# Changes to an antibody Fv modelled against a MarR-type protein

The target was a helix-turn-helix MarR-type domain-containing protein from Bacteroidota. Its site comprised a helix bearing two adjacent leucines and several charged side chains, together with neighbouring helices, strands and loops. All structures and binding effects described here, however plausible, were computed rather than measured.

Target sequence: MENFCRMKELYRIVQQLELAVQQAHGLSVSECLTLCNIKNGTHSASELAENLSQSKSRISKILSGLEKKGLIQRKFDEKDKRKTIFAFTLLGKAKAAEVEQSTVDFPDVQINCKS

Starting Fv: VH: EVKLQESGPSLVKPSQTLSLTCSVTGDSIANSHGSWIRQFPGNRLEYMGFVDENDEAYYNPSLKSRISITRDTSKNQYYLDLNSVTTEDTAVYYCANNGLQYWGQGTTVTVSS VL: DIELTQSPATLSVTPGNSVSISCRASQSPDNGFRDRTLFWYQQKSHESPRLLIKYLSKLHSGIPSRFSGSGSGTDFTLSINSVETEDLAVYFCQQEIDNNVTFGGGTKLEIK

Co-folded model of the target and the binder:
Amino acid sequence: MENFCRMKELYRIVQQLELAVQQAHGLSVSECLTLCNIKNGTHSASELAENLSQSKSRISKILSGLEKKGLIQRKFDEKDKRKTIFAFTLLGKAKAAEVEQSTVDFPDVQINCKS
Amino acid sequence: EVKLQESGPSLVKPSQTLSLTCSVTGDSIANSHGSWIRQFPGNRLEYMGFVDENDEAYYNPSLKSRISITRDTSKNQYYLDLNSVTTEDTAVYYCANNGLQYWGQGTTVTVSS
Amino acid sequence: DIELTQSPATLSVTPGNSVSISCRASQSPDNGFRDRTLFWYQQKSHESPRLLIKYLSKLHSGIPSRFSGSGSGTDFTLSINSVETEDLAVYFCQQEIDNNVTFGGGTKLEIK
């Protein structure tokens, strides 16, 4: 029961963070982390999946959403034109900077499981 | 406070190259991007393009054969070169940083013989 | 390419009254997302443009709450509730699609 209590508290903290990030930026946590990874030089879906510990299908959905929001665009890699990479639009670059400089407070993580 | 200041010639002859400098103070341009915008007589605004933190430039297609936007991070400056100008390039030229959030005061350039 | 058409070209108002400025895009951008690509700017005489509204409806820092933005599809509106004499300016809408930035033709607000 203690392990499930700890899991429940962690889940609650993550849900609070999702709400705060959505209110501040209009994006999910996963979308913000993806933008930060692209800003730091990770440009392919497979590299993003590895860095974020997400499935390729999950990353593909996140990237499609960011593309629909006009924050990123597809390009072919100059060194391997069969490989698709993602780059910021002008809007996406501005939004990524706002996310990086965000003042969204991370809640103190204390797991208190008293039955 | 971020401040932008345009500088360069106020009079340029047709067929010459217009060269402008945007000096930025109050923040480094190393991790941002710089835009150039011009305003024609009669208030119409035209976005010209930007240069990003990787020195890659993106231009308005109507200008792509004539325009170059560059930067020098050691001087904290953006540059605009517009080739083969005509009287139709007479405008107030602005630089902007951090998207279109911070604008310079603008510099008036007249193209006339 | 997206063209932005603003109306009216000129608007005259008595201080204390409210006004709306229209901006119509020639094509519908992607819809349904909180981070829209539409921005509004104010330009007073002999000044550079000043950002008012970002992402369709989000007030930029330091902008009075009497300004608001709204819209959907191809039709967008800047509203000024209880106009003040300092609001004398030209107002522009602006949109970005795929690194293509377009400005509206401007609306001049005159104060009676």

Residues were numbered sequentially along each chain, not by an antibody scheme. Each variant was made from the best design so far and compared with it.

Variant 1. Light-chain Glu96Met replaced a CDR-L3 glutamate that lay against target Leu90 and Leu91 and hydrogen-bonded to their backbone. Predicted affinity increased, and the change was carried forward. Methionine lost the hydrogen bonds but still touched both leucines, whose nonpolar surface probably suited it better. The Fv also shifted: heavy-chain Asn31, Asp52 and Tyr58 gained polar contacts with target Lys93, Lys75 and Gln73, respectively, while some light-chain contacts disappeared.

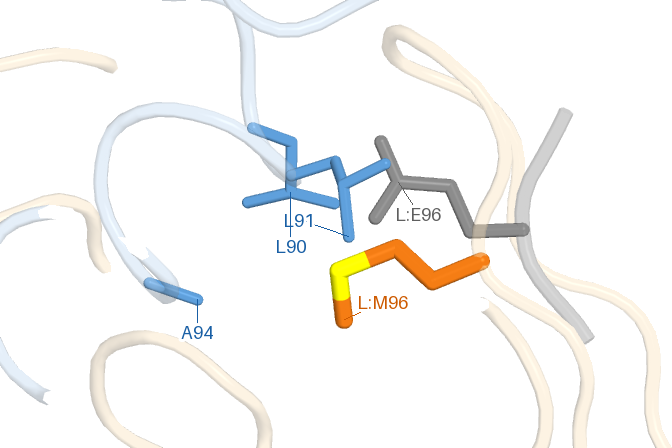
Light-chain Glu96Met with the designs superimposed, showing the old side chain in gray, the new in orange, and target Leu90, Leu91 and Ala94 in blue. These views use one predicted model apiece and draw its polar contacts as dashes; the description keeps to bonds found in a majority of the models.

Variant 2. Heavy-chain Asn31Tyr and Glu56Asp altered residues that formed, respectively, a backbone hydrogen bond to target Lys93 and a salt bridge with target Lys75. The pair was predicted to be harmless, without benefit, and was not kept. Both interactions persisted, presumably because the first needed no particular side chain and aspartate preserved the charge for the second.

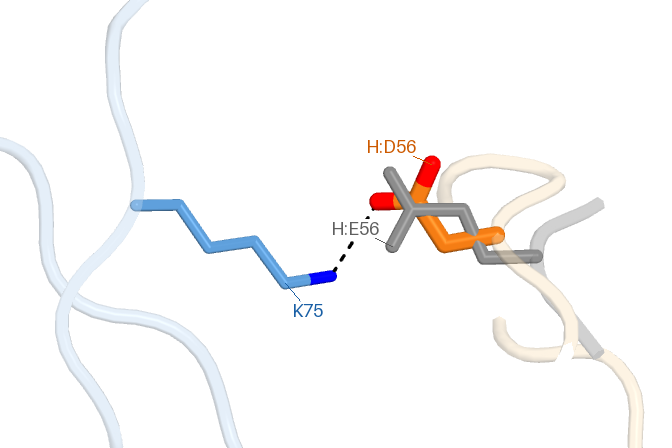
Heavy-chain Glu56Asp beside target Lys75.

Variant 3. Light-chain Asn31Ser was combined with light-chain Val101Ile. The asparagine had grazed target Lys68 and Lys69, and the valine target Leu90. This variant scored far below the best design so far. Serine made no lasting contact, whereas isoleucine rested against Leu90. Crowding there or a disturbed CDR-L1 may have been responsible.

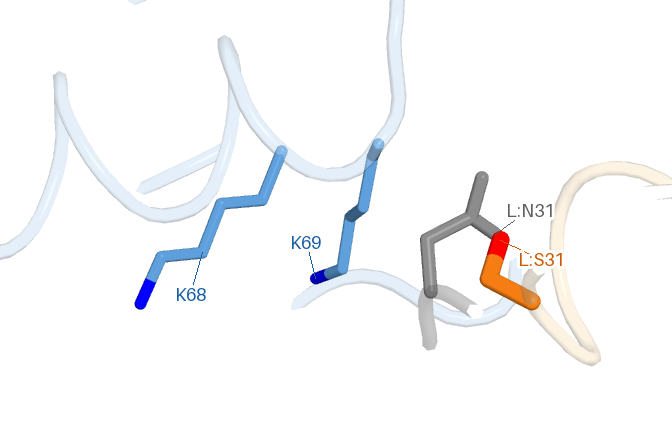
Light-chain Asn31Ser near target Lys68 and Lys69.

Variant 4. Light-chain Tyr55Arg and Lys58Tyr lay in CDR-L2. The tyrosine had touched target Lys95 and Glu98 and hydrogen-bonded to the backbone of target Ala94 and Lys95; the lysine had formed a salt bridge with Glu98. Predicted affinity decreased sharply. No reliable binding arrangement emerged, possibly because aromatic packing and a charge pair were removed together.

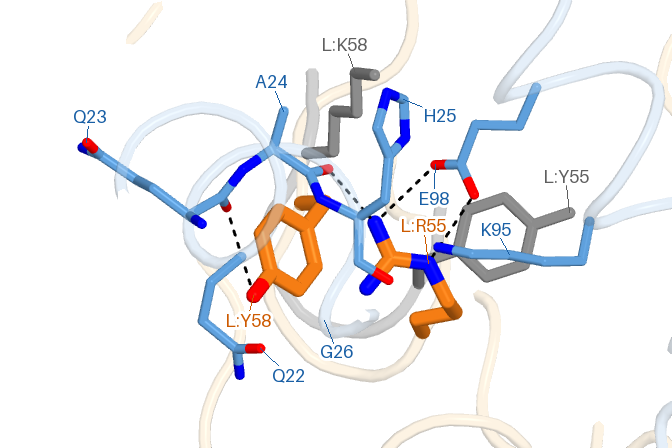
Light-chain Tyr55Arg and Lys58Tyr with target Gln22 to Gly26, Lys95 and Glu98.

Variant 5. Heavy-chain Glu53Phe replaced a salt-bridge partner of target Lys93, and heavy-chain Gly99Asn a CDR-H3 glycine that just reached target Ala94. The combination was predicted to be very damaging, and the Fv could not be placed with confidence. Either the missing charge or added bulk near the helix could have accounted for this.

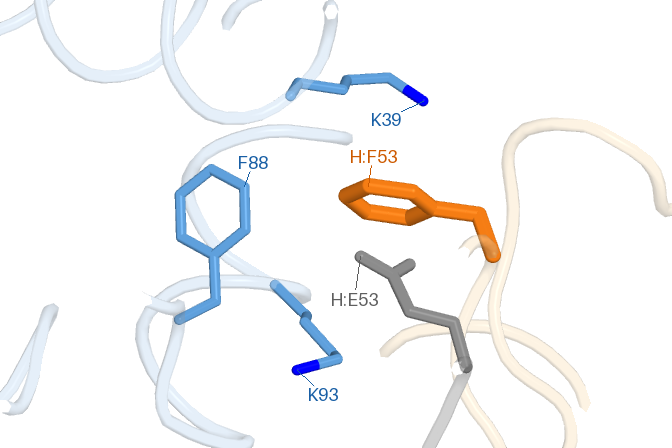
Heavy-chain Glu53Phe with target Lys39, Phe88 and Lys93.

Variant 6. Light-chain Asp30Glu lengthened an acidic side chain in marginal contact with target Lys68. Predicted affinity was essentially unchanged, and aspartate was retained. Glutamate found no regular partner, consistent with a conservative change at the interface rim.

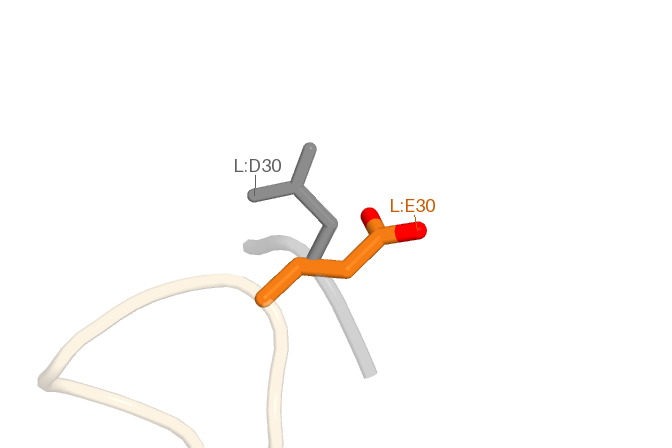
Light-chain Asp30Glu, with no target residue close enough to be drawn.

Variant 7. Light-chain Asp35Arg reversed a charge at a position lacking stable target contact, while light-chain Met96Glu restored the original residue beside target Leu90 and Leu91. The variant ranked far worse and gave no dependable model of the complex. Returning a carboxylate to the leucines was plausibly costly, although the arginine may also have contributed.

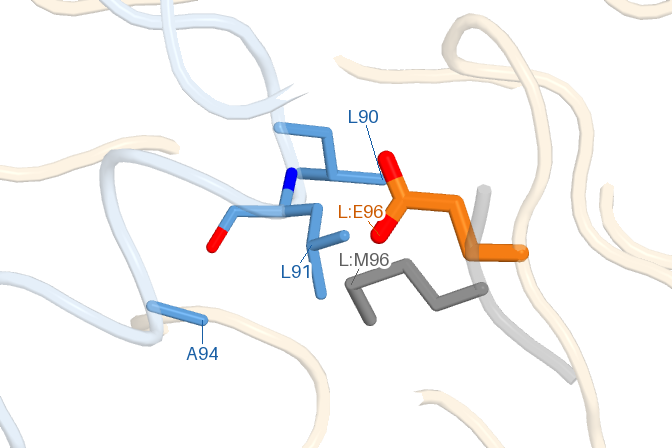
Light-chain Met96Glu with the designs superimposed, near target Leu90, Leu91 and Ala94.

Variant 8. Light-chain Arg36Leu replaced a CDR-L1 arginine lying against target His25 and Gly26. This single change was predicted to be very harmful. Leucine held no persistent contact; light-chain Phe33 also lost its packing with target Leu71 and Lys95, and light-chain Asn99 its hydrogen bond to target Gln73. The long arginine may thus have helped seat the surrounding loops.

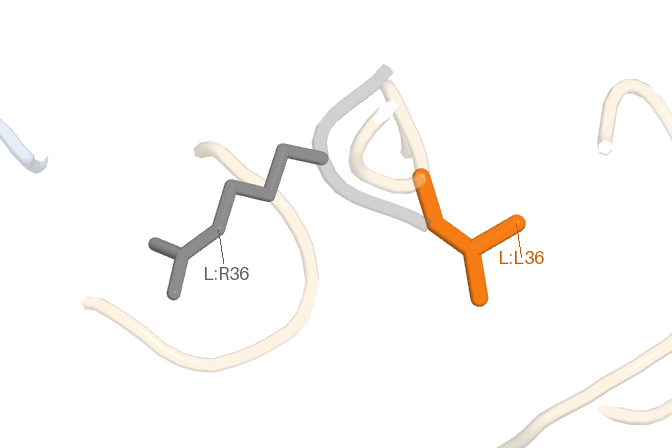
Light-chain Arg36Leu with the designs superimposed and no target residue within drawing range.

Variant 9. Light-chain Met96Pro exchanged the methionine that contacted target Leu90 and Leu91. A large decrease in predicted affinity followed, and the binding geometry became uncertain. Proline lacks methionine's reach and constrains the backbone, so it may have both uncovered the leucines and distorted CDR-L3.

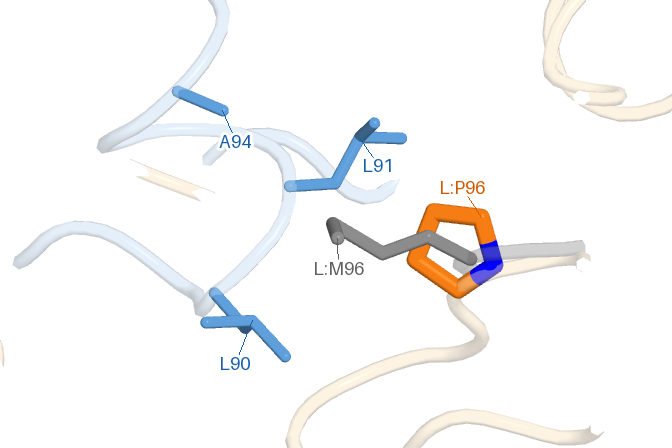
Light-chain Met96Pro beside target Leu90, Leu91 and Ala94.

Variant 10. Heavy-chain Ser32Thr accompanied light-chain Phe33Val. The serine had only brushed target Lys93, whereas the phenylalanine had nestled among target Gly26, Leu27, Lys69, Leu71, Leu91 and Lys95. The pair scored far below the best design so far, without a trustworthy placement. Valine was probably too small to replace the ring, though that change was not tested alone.

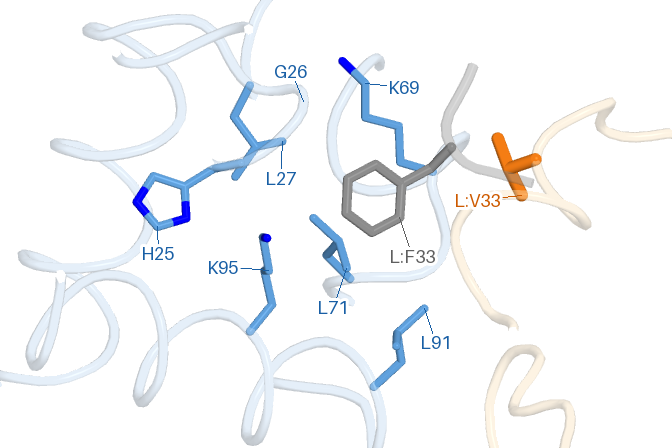
Light-chain Phe33Val with the designs superimposed, among target residues including Leu27, Lys69, Leu71, Leu91 and Lys95.

Variant 11. Light-chain Asp30Tyr and Asp98Tyr replaced two aspartates, the first skimming target Lys68 and the second hydrogen-bonded, backbone to backbone, with target Leu90 and Leu91. Together they were predicted to be severely damaging. No convincing complex was obtained; the bulky rings, or the loss of negative charge near target lysines, may have interfered.

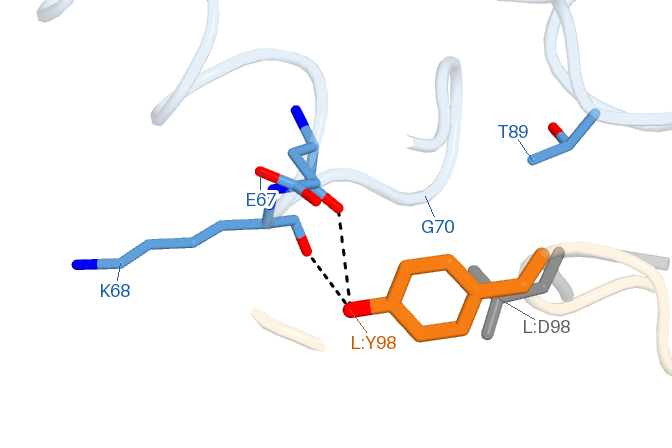
Light-chain Asp98Tyr with target Glu67, Lys68, Gly70 and Thr89.

Variant 12. Light-chain Tyr55Leu removed the ring adjoining target Lys95 and Glu98, and light-chain Asp98Gln altered the backbone partner of target Leu90 and Leu91. The variant ranked worse. Glutamine kept the backbone bonds and added contact with target Gly70 and Thr89. Leucine preserved the packing but lost tyrosine's hydrogen bonds to the backbone of target Ala94 and Lys95, a possible source of the penalty.

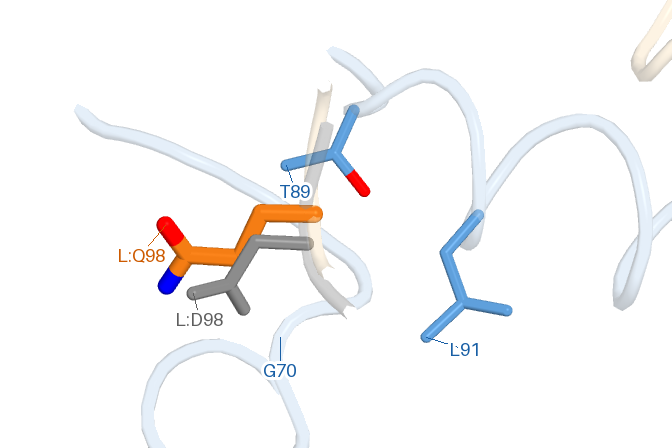
Light-chain Asp98Gln with target Gly70, Thr89 and Leu91.

Variant 13. Light-chain Met96Arg and Ile97Met changed the methionine on target Leu90 and Leu91 and its neighbour, which scarcely met Leu91. Predicted affinity decreased greatly, leaving the Fv without a well-defined position. A charge beside the leucines was probably unfavourable, as suggested for glutamate, but the two changes were not separated.

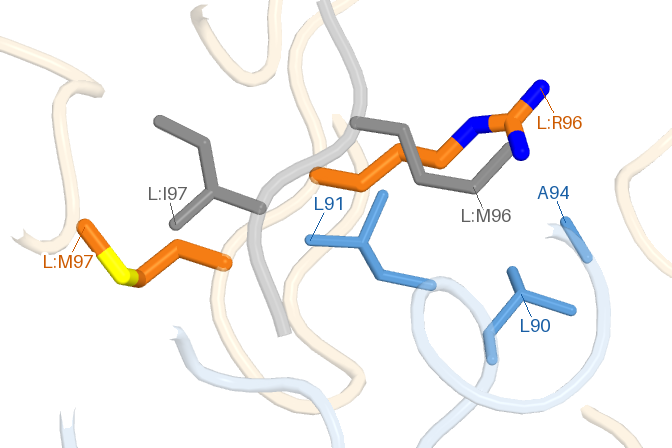
Light-chain Met96Arg and Ile97Met beside target Leu90, Leu91 and Ala94.

Variant 14. Light-chain Asp35Gln neutralised a residue without sustained target contact, and light-chain Val101Ala shortened one that lightly touched target Leu90. The pair was predicted to be advantageous, and both changes were kept. Neither residue gained contacts itself. Instead, heavy-chain His33 exchanged target Leu90 for Phe88, and light-chain Asn31 and Arg34 engaged target Lys68 and Lys69, respectively. Light-chain Arg36 and Lys54 lost packing with target Gly26 and Glu98. The benefit appeared indirect and could not be assigned to either change.

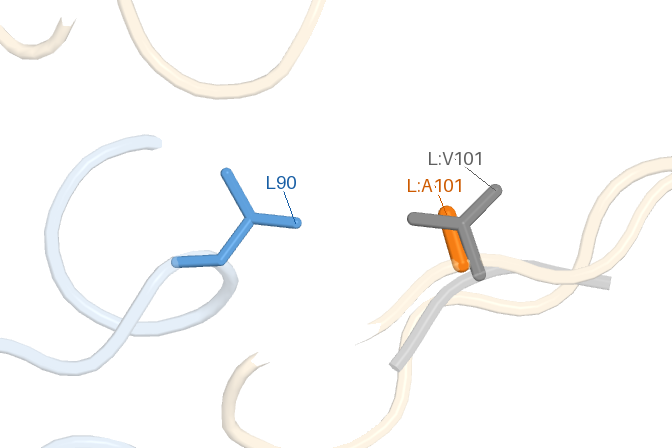
Light-chain Val101Ala near target Leu90.

Variant 15. Heavy-chain Asn54Phe enlarged a CDR-H2 residue that hardly reached target Lys75 and Ala87, while light-chain His60Asp altered one with no consistent target partner. This variant scored above the best design so far and replaced it. Phenylalanine spread over target His43, Lys75, Ile85 and Ala87, whereas aspartate remained unengaged. The new nonpolar packing was the likelier cause, although a longer-range charge effect was not excluded.

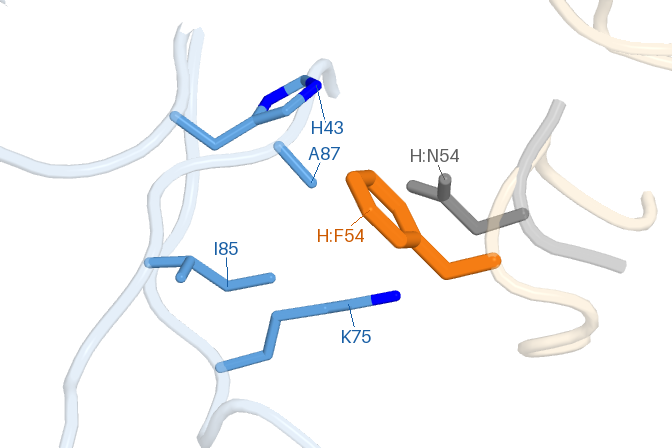
Heavy-chain Asn54Phe with target His43, Lys75, Ile85 and Ala87.

Variant 15 was the best design overall, ranking far better than the start, with a confidently predicted interface. It carried heavy-chain Asn54Phe and light-chain Asp35Gln, His60Asp, Glu96Met and Val101Ala.

Final Fv: VH: EVKLQESGPSLVKPSQTLSLTCSVTGDSIANSHGSWIRQFPGNRLEYMGFVDEFDEAYYNPSLKSRISITRDTSKNQYYLDLNSVTTEDTAVYYCANNGLQYWGQGTTVTVSS VL: DIELTQSPATLSVTPGNSVSISCRASQSPDNGFRQRTLFWYQQKSHESPRLLIKYLSKLDSGIPSRFSGSGSGTDFTLSINSVETEDLAVYFCQQMIDNNATFGGGTKLEIK

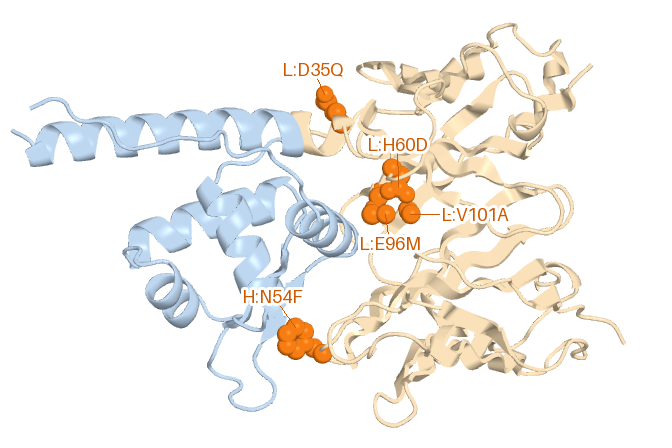
The final complex, with the target in pale blue, the Fv in pale orange and side chains differing from the start as orange spheres.

Taken together, the predictions favoured nonpolar cover for target Leu90 and Leu91. Light-chain Met96 contacted both, heavy-chain Tyr47 and Phe50 adjoined Leu90, and light-chain Asp98 and Asn99 supplied hydrogen bonds to the backbone there. Aromatic rings appeared to suit two flanking patches, with light-chain Phe33 at target Leu27 and Leu71, and heavy-chain Phe54 at target Ile85 and Ala87. Around them, the preferred design matched charges: heavy-chain Asp52 and Glu53 met target Lys75 and Lys93, and light-chain Lys54 and Lys58 met target Glu98, beside the hydrogen-bonding light-chain Tyr55.

The predictions argued most directly against glutamate or proline at light-chain position 96 and leucine in place of light-chain Arg36. Paired changes suggested, less certainly, avoiding the removal of salt bridges, the loss of the rings at light-chain positions 33 and 55, and extra bulk at heavy-chain position 99 or light-chain positions 98 and 101.